Nanobody mutations against ribosomal RNA large subunit methyltransferase H

A tryptophan on a loop, next to a glutamate, is the landmark of this site on ribosomal RNA large subunit methyltransferase H from Alphaproteobacteria. The binder is a nanobody of 121 residues. All structures and all changes in binding described here are computed, and none has been checked by measurement.

Target sequence: MRVIVAAVGRLRDGPEAAMTVDYLQRAAQAGRQIGFKGFDLVEVEGKPPGDMRAEAAALFRATPDDARKILLDERGAEWTSRQLAEKLARWRDDGVACTTFWIGGADGASQGVKDNADEKLAFGRQTWPHRLVRVMISEQVYRAVTILCSTPYHRD

Starting nanobody: EVQLVESGGGLVQPGGSLRLSCAASGFTFSDYLMAWYRQAPGKGRELVAGIDYLGKLYYADSVKGRFTISRDNAKNTLYLQMNSLRPEDTAVYYCAAIDLRSETMSSSLHWGQGTLVTVSS

Numbering runs sequentially along each chain, not by an antibody scheme. Mutations are always in the binder, and each trial is compared with the parent, the best design so far.

The first trial is Ser106→Gly/Ser108→Lys in CDR3. Ser106 hydrogen-bonds to target Glu78, and Ser108 grazes target Gln126 and Trp128. Does the binder become less sticky? No, it is predicted to be about equally sticky, so the parent stays. Gly106 loses the hydrogen bond and Lys108 remains peripheral, suggesting that neither serine is essential.

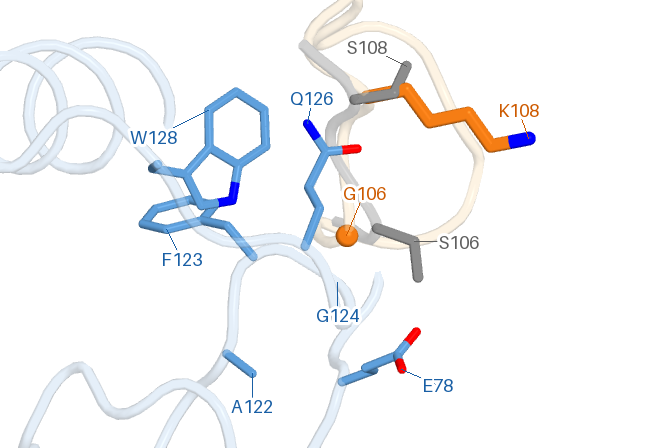
Ser106→Gly/Ser108→Lys, with old side chains gray, new ones orange and target residues, including Glu78, Gln126 and Trp128, blue. Throughout, dashed lines are the polar contacts of just the one model drawn; the text goes by what most predictions agree on, which may be fewer bonds.

In Tyr58→Ser/Leu100→Ile, the original CDR2 tyrosine lies against target Pro15, Ala18 and Met19 and hydrogen-bonds to Asp22; the CDR3 leucine meets target Met136 and Glu139. Is this a weaker binder? Yes, it is predicted to be weaker, and is dropped. Ile100 keeps the leucine's contacts, while Ser58 loses target Ala18 and Asp22, making the missing tyrosine the likelier cause.

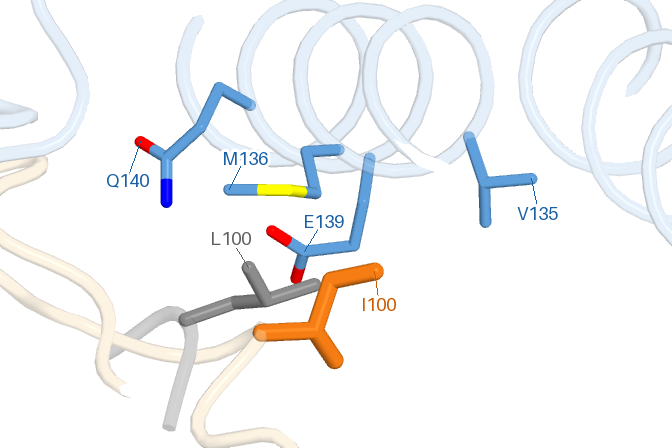
Leu100→Ile beside target Met136, Glu139 and Gln140.

Leu100→Phe replaces the same leucine, whose backbone also bonds to target Gln140. True or false: variant and parent bind about equally? True, as modelled, and the parent stays. Phe100 keeps those contacts and adds a backbone bond to target Arg143, so the extra bulk seems tolerated but unrewarded.

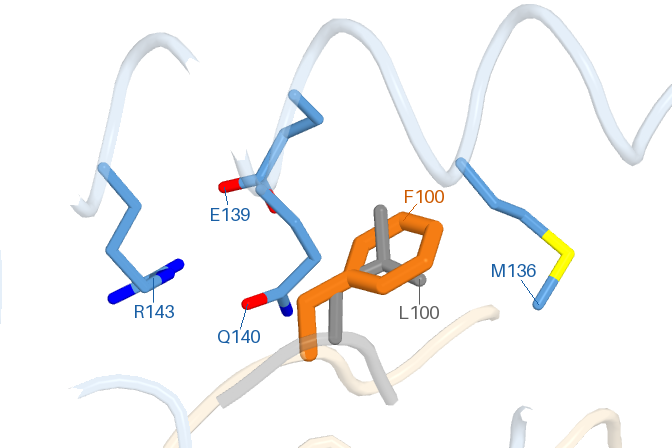
Leu100→Phe beside target Met136, Glu139, Gln140 and Arg143.

Tyr53→Ser/Leu54→Gln/Leu100→Val alters that leucine and two CDR2 residues resting on target Tyr153, of which Tyr53 also hydrogen-bonds to target Arg143. Does this strengthen, weaken or preserve binding? It preserves it, by this prediction, and is not adopted. Ser53 loses the bond and Val100 leaves target Met136, but Gln54 bonds to target Arg26, perhaps compensating.

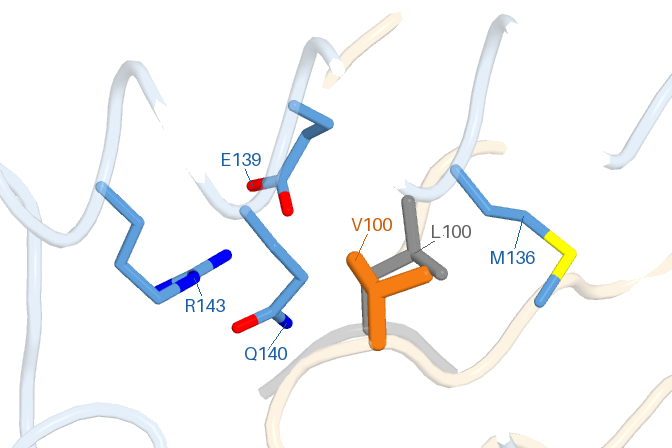
Leu100→Val beside target Met136, Glu139 and Gln140.

Tyr59→Phe/Leu100→Ile/Arg101→Lys changes the leucine again, along with a CDR2 tyrosine skimming target Pro15 and a CDR3 arginine near the like-charged target Arg155. Is binding lost? No, predicted binding is preserved, and the parent stays. Phe59 and Lys101 make only faint contact, and Ile100 loses target Met136 and Gln140, apparently at little net cost.

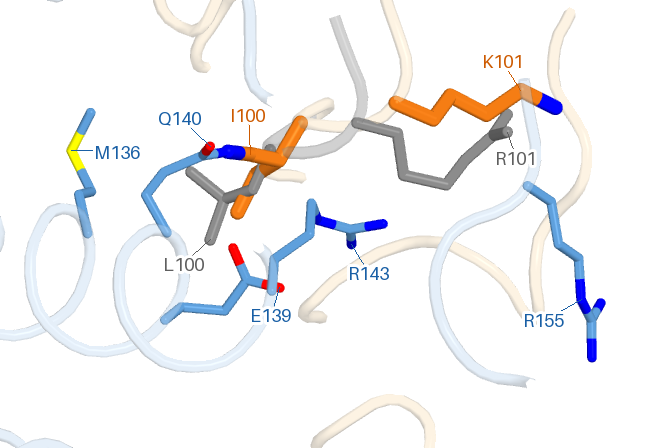
Leu100→Ile/Arg101→Lys with target Met136, Glu139 and Arg155.

Ile98→Val/Arg101→Gln/Met105→Val changes that arginine and two hydrophobic CDR3 residues. Ile98 touches target Trp128 and Leu132, while Met105 sits in a pocket lined by target Trp79, Leu121, Phe123 and Gln140. Does the binder become less sticky? No, it is modelled as about equally sticky and is not kept. Val98 trades target Leu132 for Met136, Gln101 removes a like-charge pairing, and Val105 retains most pocket contacts, which may explain the tie.

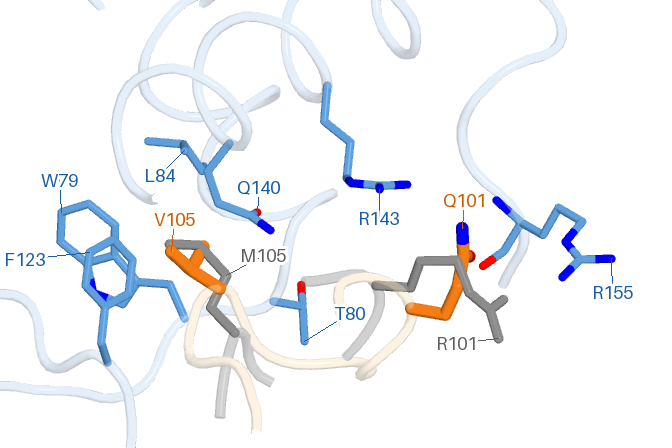
Arg101→Gln/Met105→Val with target Trp79, Phe123, Gln140 and Arg155.

In Thr104→Ser/Ser107→Ala, also in CDR3, the old threonine pairs backbones with target Trp79 and the old serine rests on target Trp128. Does this make a weaker binder? Not weaker; it is predicted to be stronger, and becomes the parent. Ser104 loses the backbone bond, Ala107 stays on target Trp128, and binder Ser102 reaches target His154. Alanine may suit the aromatic surface better, though neither mutation is tested alone.

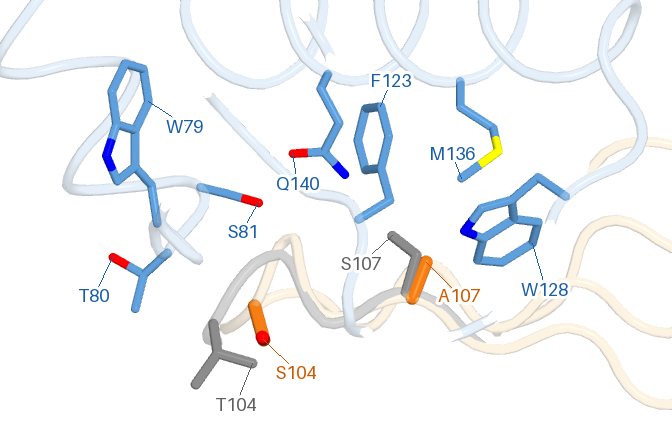
Thr104→Ser/Ser107→Ala with target Trp79, Thr80 and Trp128.

Next is Asp31→Arg/Lys56→Asp/Tyr58→Phe. Asp31 in CDR1 now brushes target Arg155, while in CDR2 Lys56 forms a salt bridge and Tyr58 a hydrogen bond with target Asp22. True or false: variant and parent bind about equally? False; predicted binding is far worse, and the variant is dropped. It has no reliable modelled placement, so new contacts cannot be read. Plausibly, both charge reversals set like charges against each other.

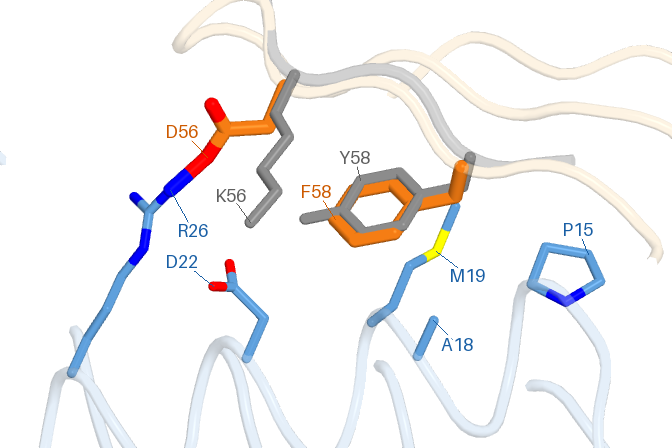
Lys56→Asp/Tyr58→Phe with target Met19, Asp22 and Arg26.

Met105→Phe replaces the methionine lodged among target Trp79, Leu121, Phe123 and Gln140. Does it strengthen, weaken or preserve binding? It strengthens it, by this prediction, and is carried forward. Phe105 lies against target Thr80, Leu121, Phe123 and Gln140, and its backbone pairs with target Gly124 instead of Trp79. A rigid ring probably fills this largely hydrophobic pocket better than methionine or valine.

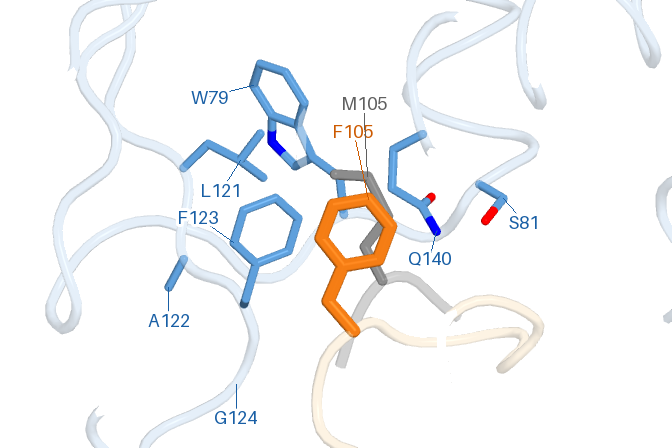
Met105→Phe among target Trp79, Leu121, Phe123 and Gly124.

Consider Arg101→Tyr/Glu103→Ser/Ser106→Lys in CDR3. Arg101 now leans on target Arg143 and bonds to the backbone of target Tyr153, Glu103 lies near target Asp156, and Ser106 grazes target Glu78. Is binding lost? Yes, predicted binding declines, so the parent stays. Tyr101 loses both contacts, Ser103 contributes little contact, and Lys106 meets target Glu78 without a salt bridge. Removing like-charge pairings appears insufficient, but no single mutation can be blamed.

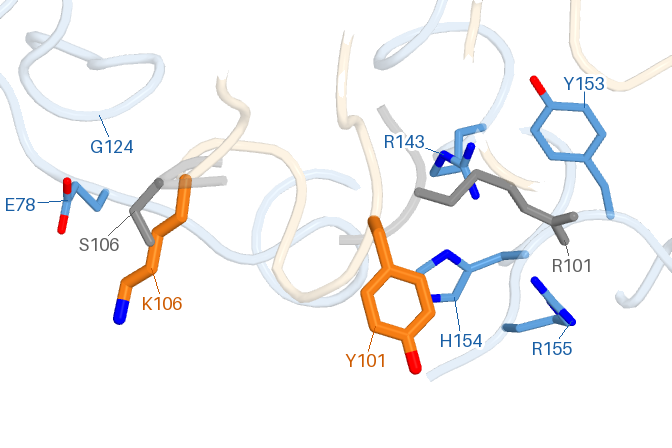
Arg101→Tyr/Ser106→Lys with target Glu78, Arg143, Tyr153 and Arg155.

Glu103→Arg/Phe105→Met/Ser106→Leu replaces the pocket phenylalanine and the same neighbors of target Asp156 and Glu78. Does the binder become less sticky? Yes, far less sticky in the prediction, and it is discarded. Met105 returns to the pocket, Arg103 forms no salt bridge, and Leu106 only skims target Phe123. Losing the ring probably accounts for part of the drop.

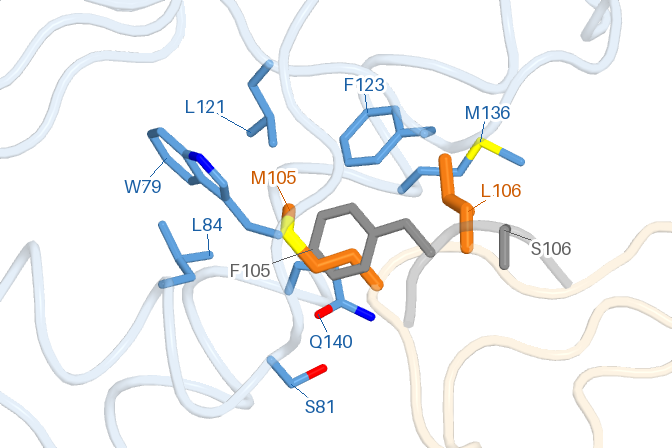
Phe105→Met/Ser106→Leu with target Trp79, Leu121 and Phe123.

Asp52→Asn/Lys56→Pro/Phe105→Met changes the pocket residue and two CDR2 charges: Asp52 pairs with target Arg26, and Lys56 with target Asp22. Is this a weaker binder? Yes, it is predicted to be far weaker, and is dropped. No trustworthy complex emerges, but both salt bridges are presumably gone, and proline may distort the loop.

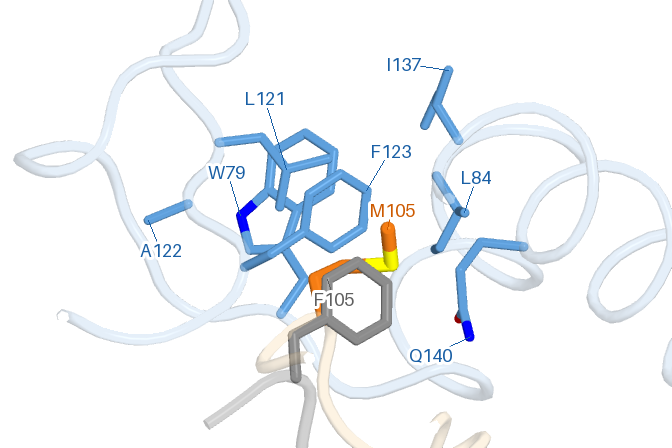
Phe105→Met, with the variant laid onto the parent's pose, near target Trp79, Leu121 and Phe123.

In Tyr32→Ala/Leu100→Pro/Ser104→Thr, the CDR1 tyrosine has no lasting target contact, the leucine lies on target Met136 and Glu139, and the serine brushes target Trp79. True or false: variant and parent bind about equally? False; the variant is predicted to bind better and becomes the parent. Ala32 stays out of contact, Pro100 keeps only a backbone bond to target Arg143, and the restored Thr104 bonds to target Glu78 and touches Trp79. Proline may stiffen CDR3 favorably, although the credit cannot be divided.

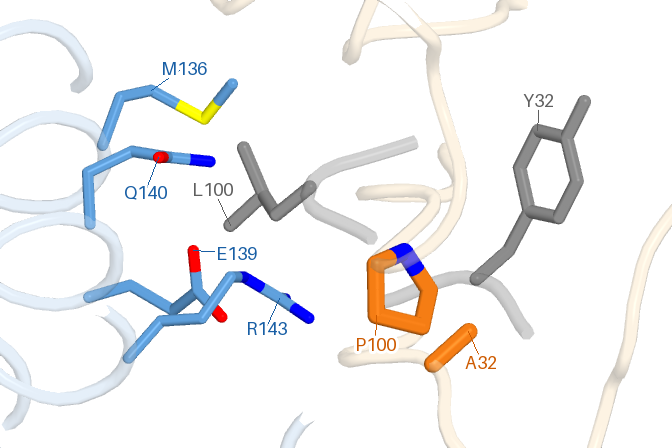
Tyr32→Ala/Leu100→Pro with target Met136, Glu139 and Arg143.

Asp31→Gln alters a residue that only just reaches target Arg155. Does it strengthen, weaken or preserve binding? It weakens it greatly, by this prediction, so Asp31 stays. Gln31 makes no stable contact, and binder Leu33, Tyr53 and Ile98 lose target Tyr23, Tyr142 and Met136, respectively. Lost charge attraction may contribute, but so faint a contact does not explain so large an effect.

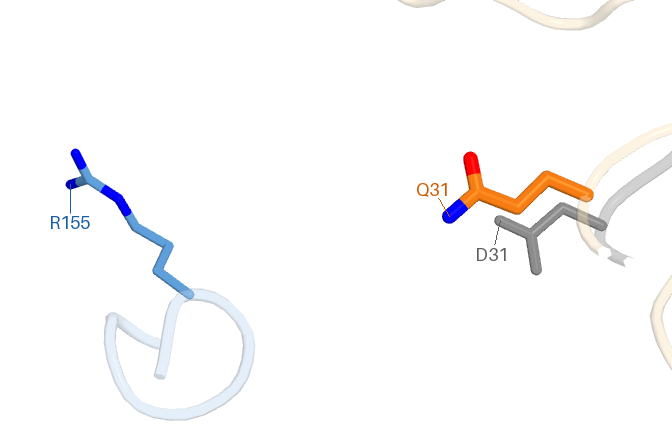
Asp31→Gln near target Arg155.

Now take Tyr59→Leu/Arg101→Tyr/Phe105→His. Tyr59 skims target Pro15, Arg101 lies against target Arg155, and Phe105 now also reaches target Leu72, Trp128, Met136 and Ile137. Is binding lost? Yes, predicted binding declines sharply, and the parent stays. The binder shifts, Leu59 and Tyr101 touch only lightly, and His105 holds no steady contact. The pocket probably disfavors a polar ring.

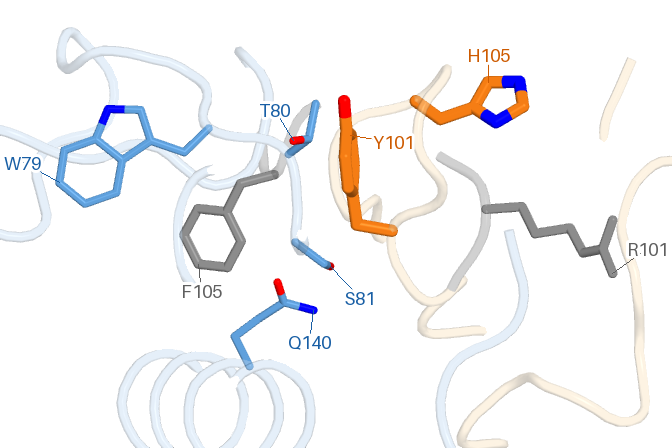
Arg101→Tyr/Phe105→His, with the parent laid onto the new pose, near target Trp79, Thr80 and Gln140.

In Leu54→Asp/Tyr58→Phe/Ser106→Ile, the leucine grazes target Arg26, the tyrosine hydrogen-bonds to target Asp22 and Arg26, and the serine bonds to target Glu78. Does the binder become less sticky? Yes, far less sticky as modelled, and it is discarded. Asp54 gains a salt bridge to target Arg26, but those hydrogen bonds vanish, the binder shifts, and Ile106 enters the pocket. The missing hydroxyls, or competition with binder Phe105, may be responsible.

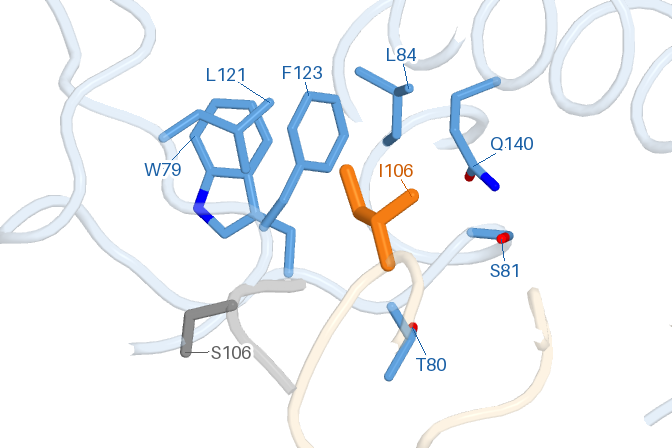
Ser106→Ile, with the parent laid onto the new pose, near target Trp79, Leu121 and Phe123.

Arg101→Ser/Phe105→Ala shortens the side chain against target Arg155 and the one filling the pocket. Does this make a weaker binder? Yes, it is predicted to be weaker, and the parent stays. Ser101 still touches target Arg155, but Ala105 reaches only target Phe123 and Gln140, so an underfilled pocket is the likely cause.

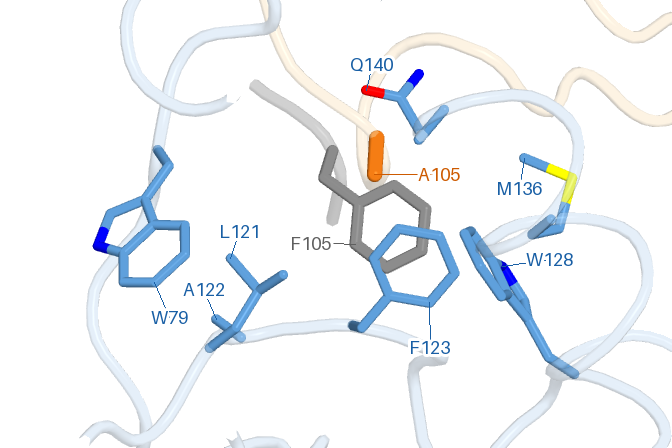
Phe105→Ala among target Trp79, Leu121, Phe123 and Gln140.

The best design overall carries Tyr32→Ala/Leu100→Pro/Met105→Phe/Ser107→Ala, with position 104 back at threonine, and is predicted to bind far better than the start, through a confidently modelled interface.

Its sequence: EVQLVESGGGLVQPGGSLRLSCAASGFTFSDALMAWYRQAPGKGRELVAGIDYLGKLYYADSVKGRFTISRDNAKNTLYLQMNSLRPEDTAVYYCAAIDPRSETFSASLHWGQGTLVTVSS

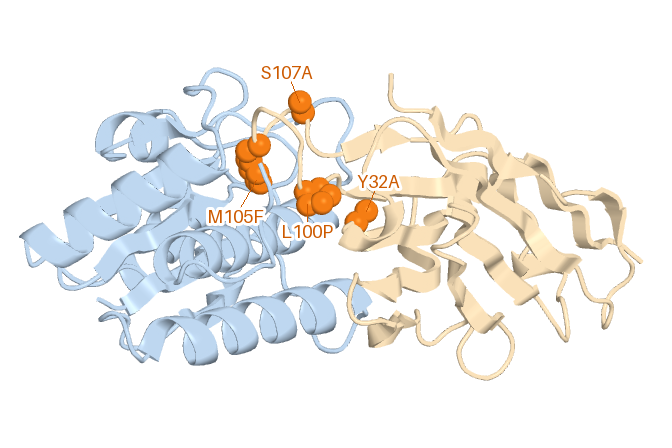
The final complex, with the target pale blue, the binder pale orange and side chains that differ from the start as orange spheres.

Against this target, the predictions favor phenylalanine at binder position 105, in the pocket around target Leu121 and Phe123, and aspartate at binder position 31, near target Arg155. Single mutations support both. Combined mutations suggest keeping binder Asp52, Lys56 and Tyr58, whose charges and hydroxyl complement target Asp22 and Arg26. In CDR3, the favored design has small hydroxyl side chains at 104 and 106 facing target Glu78, alanine at 107, and proline at 100, a position that accepts several nonpolar residues. The predictions argue against a tiny or polar residue at 105 and, less directly, against bulk at 106, losing the hydroxyl at 58, or removing the CDR2 salt bridges.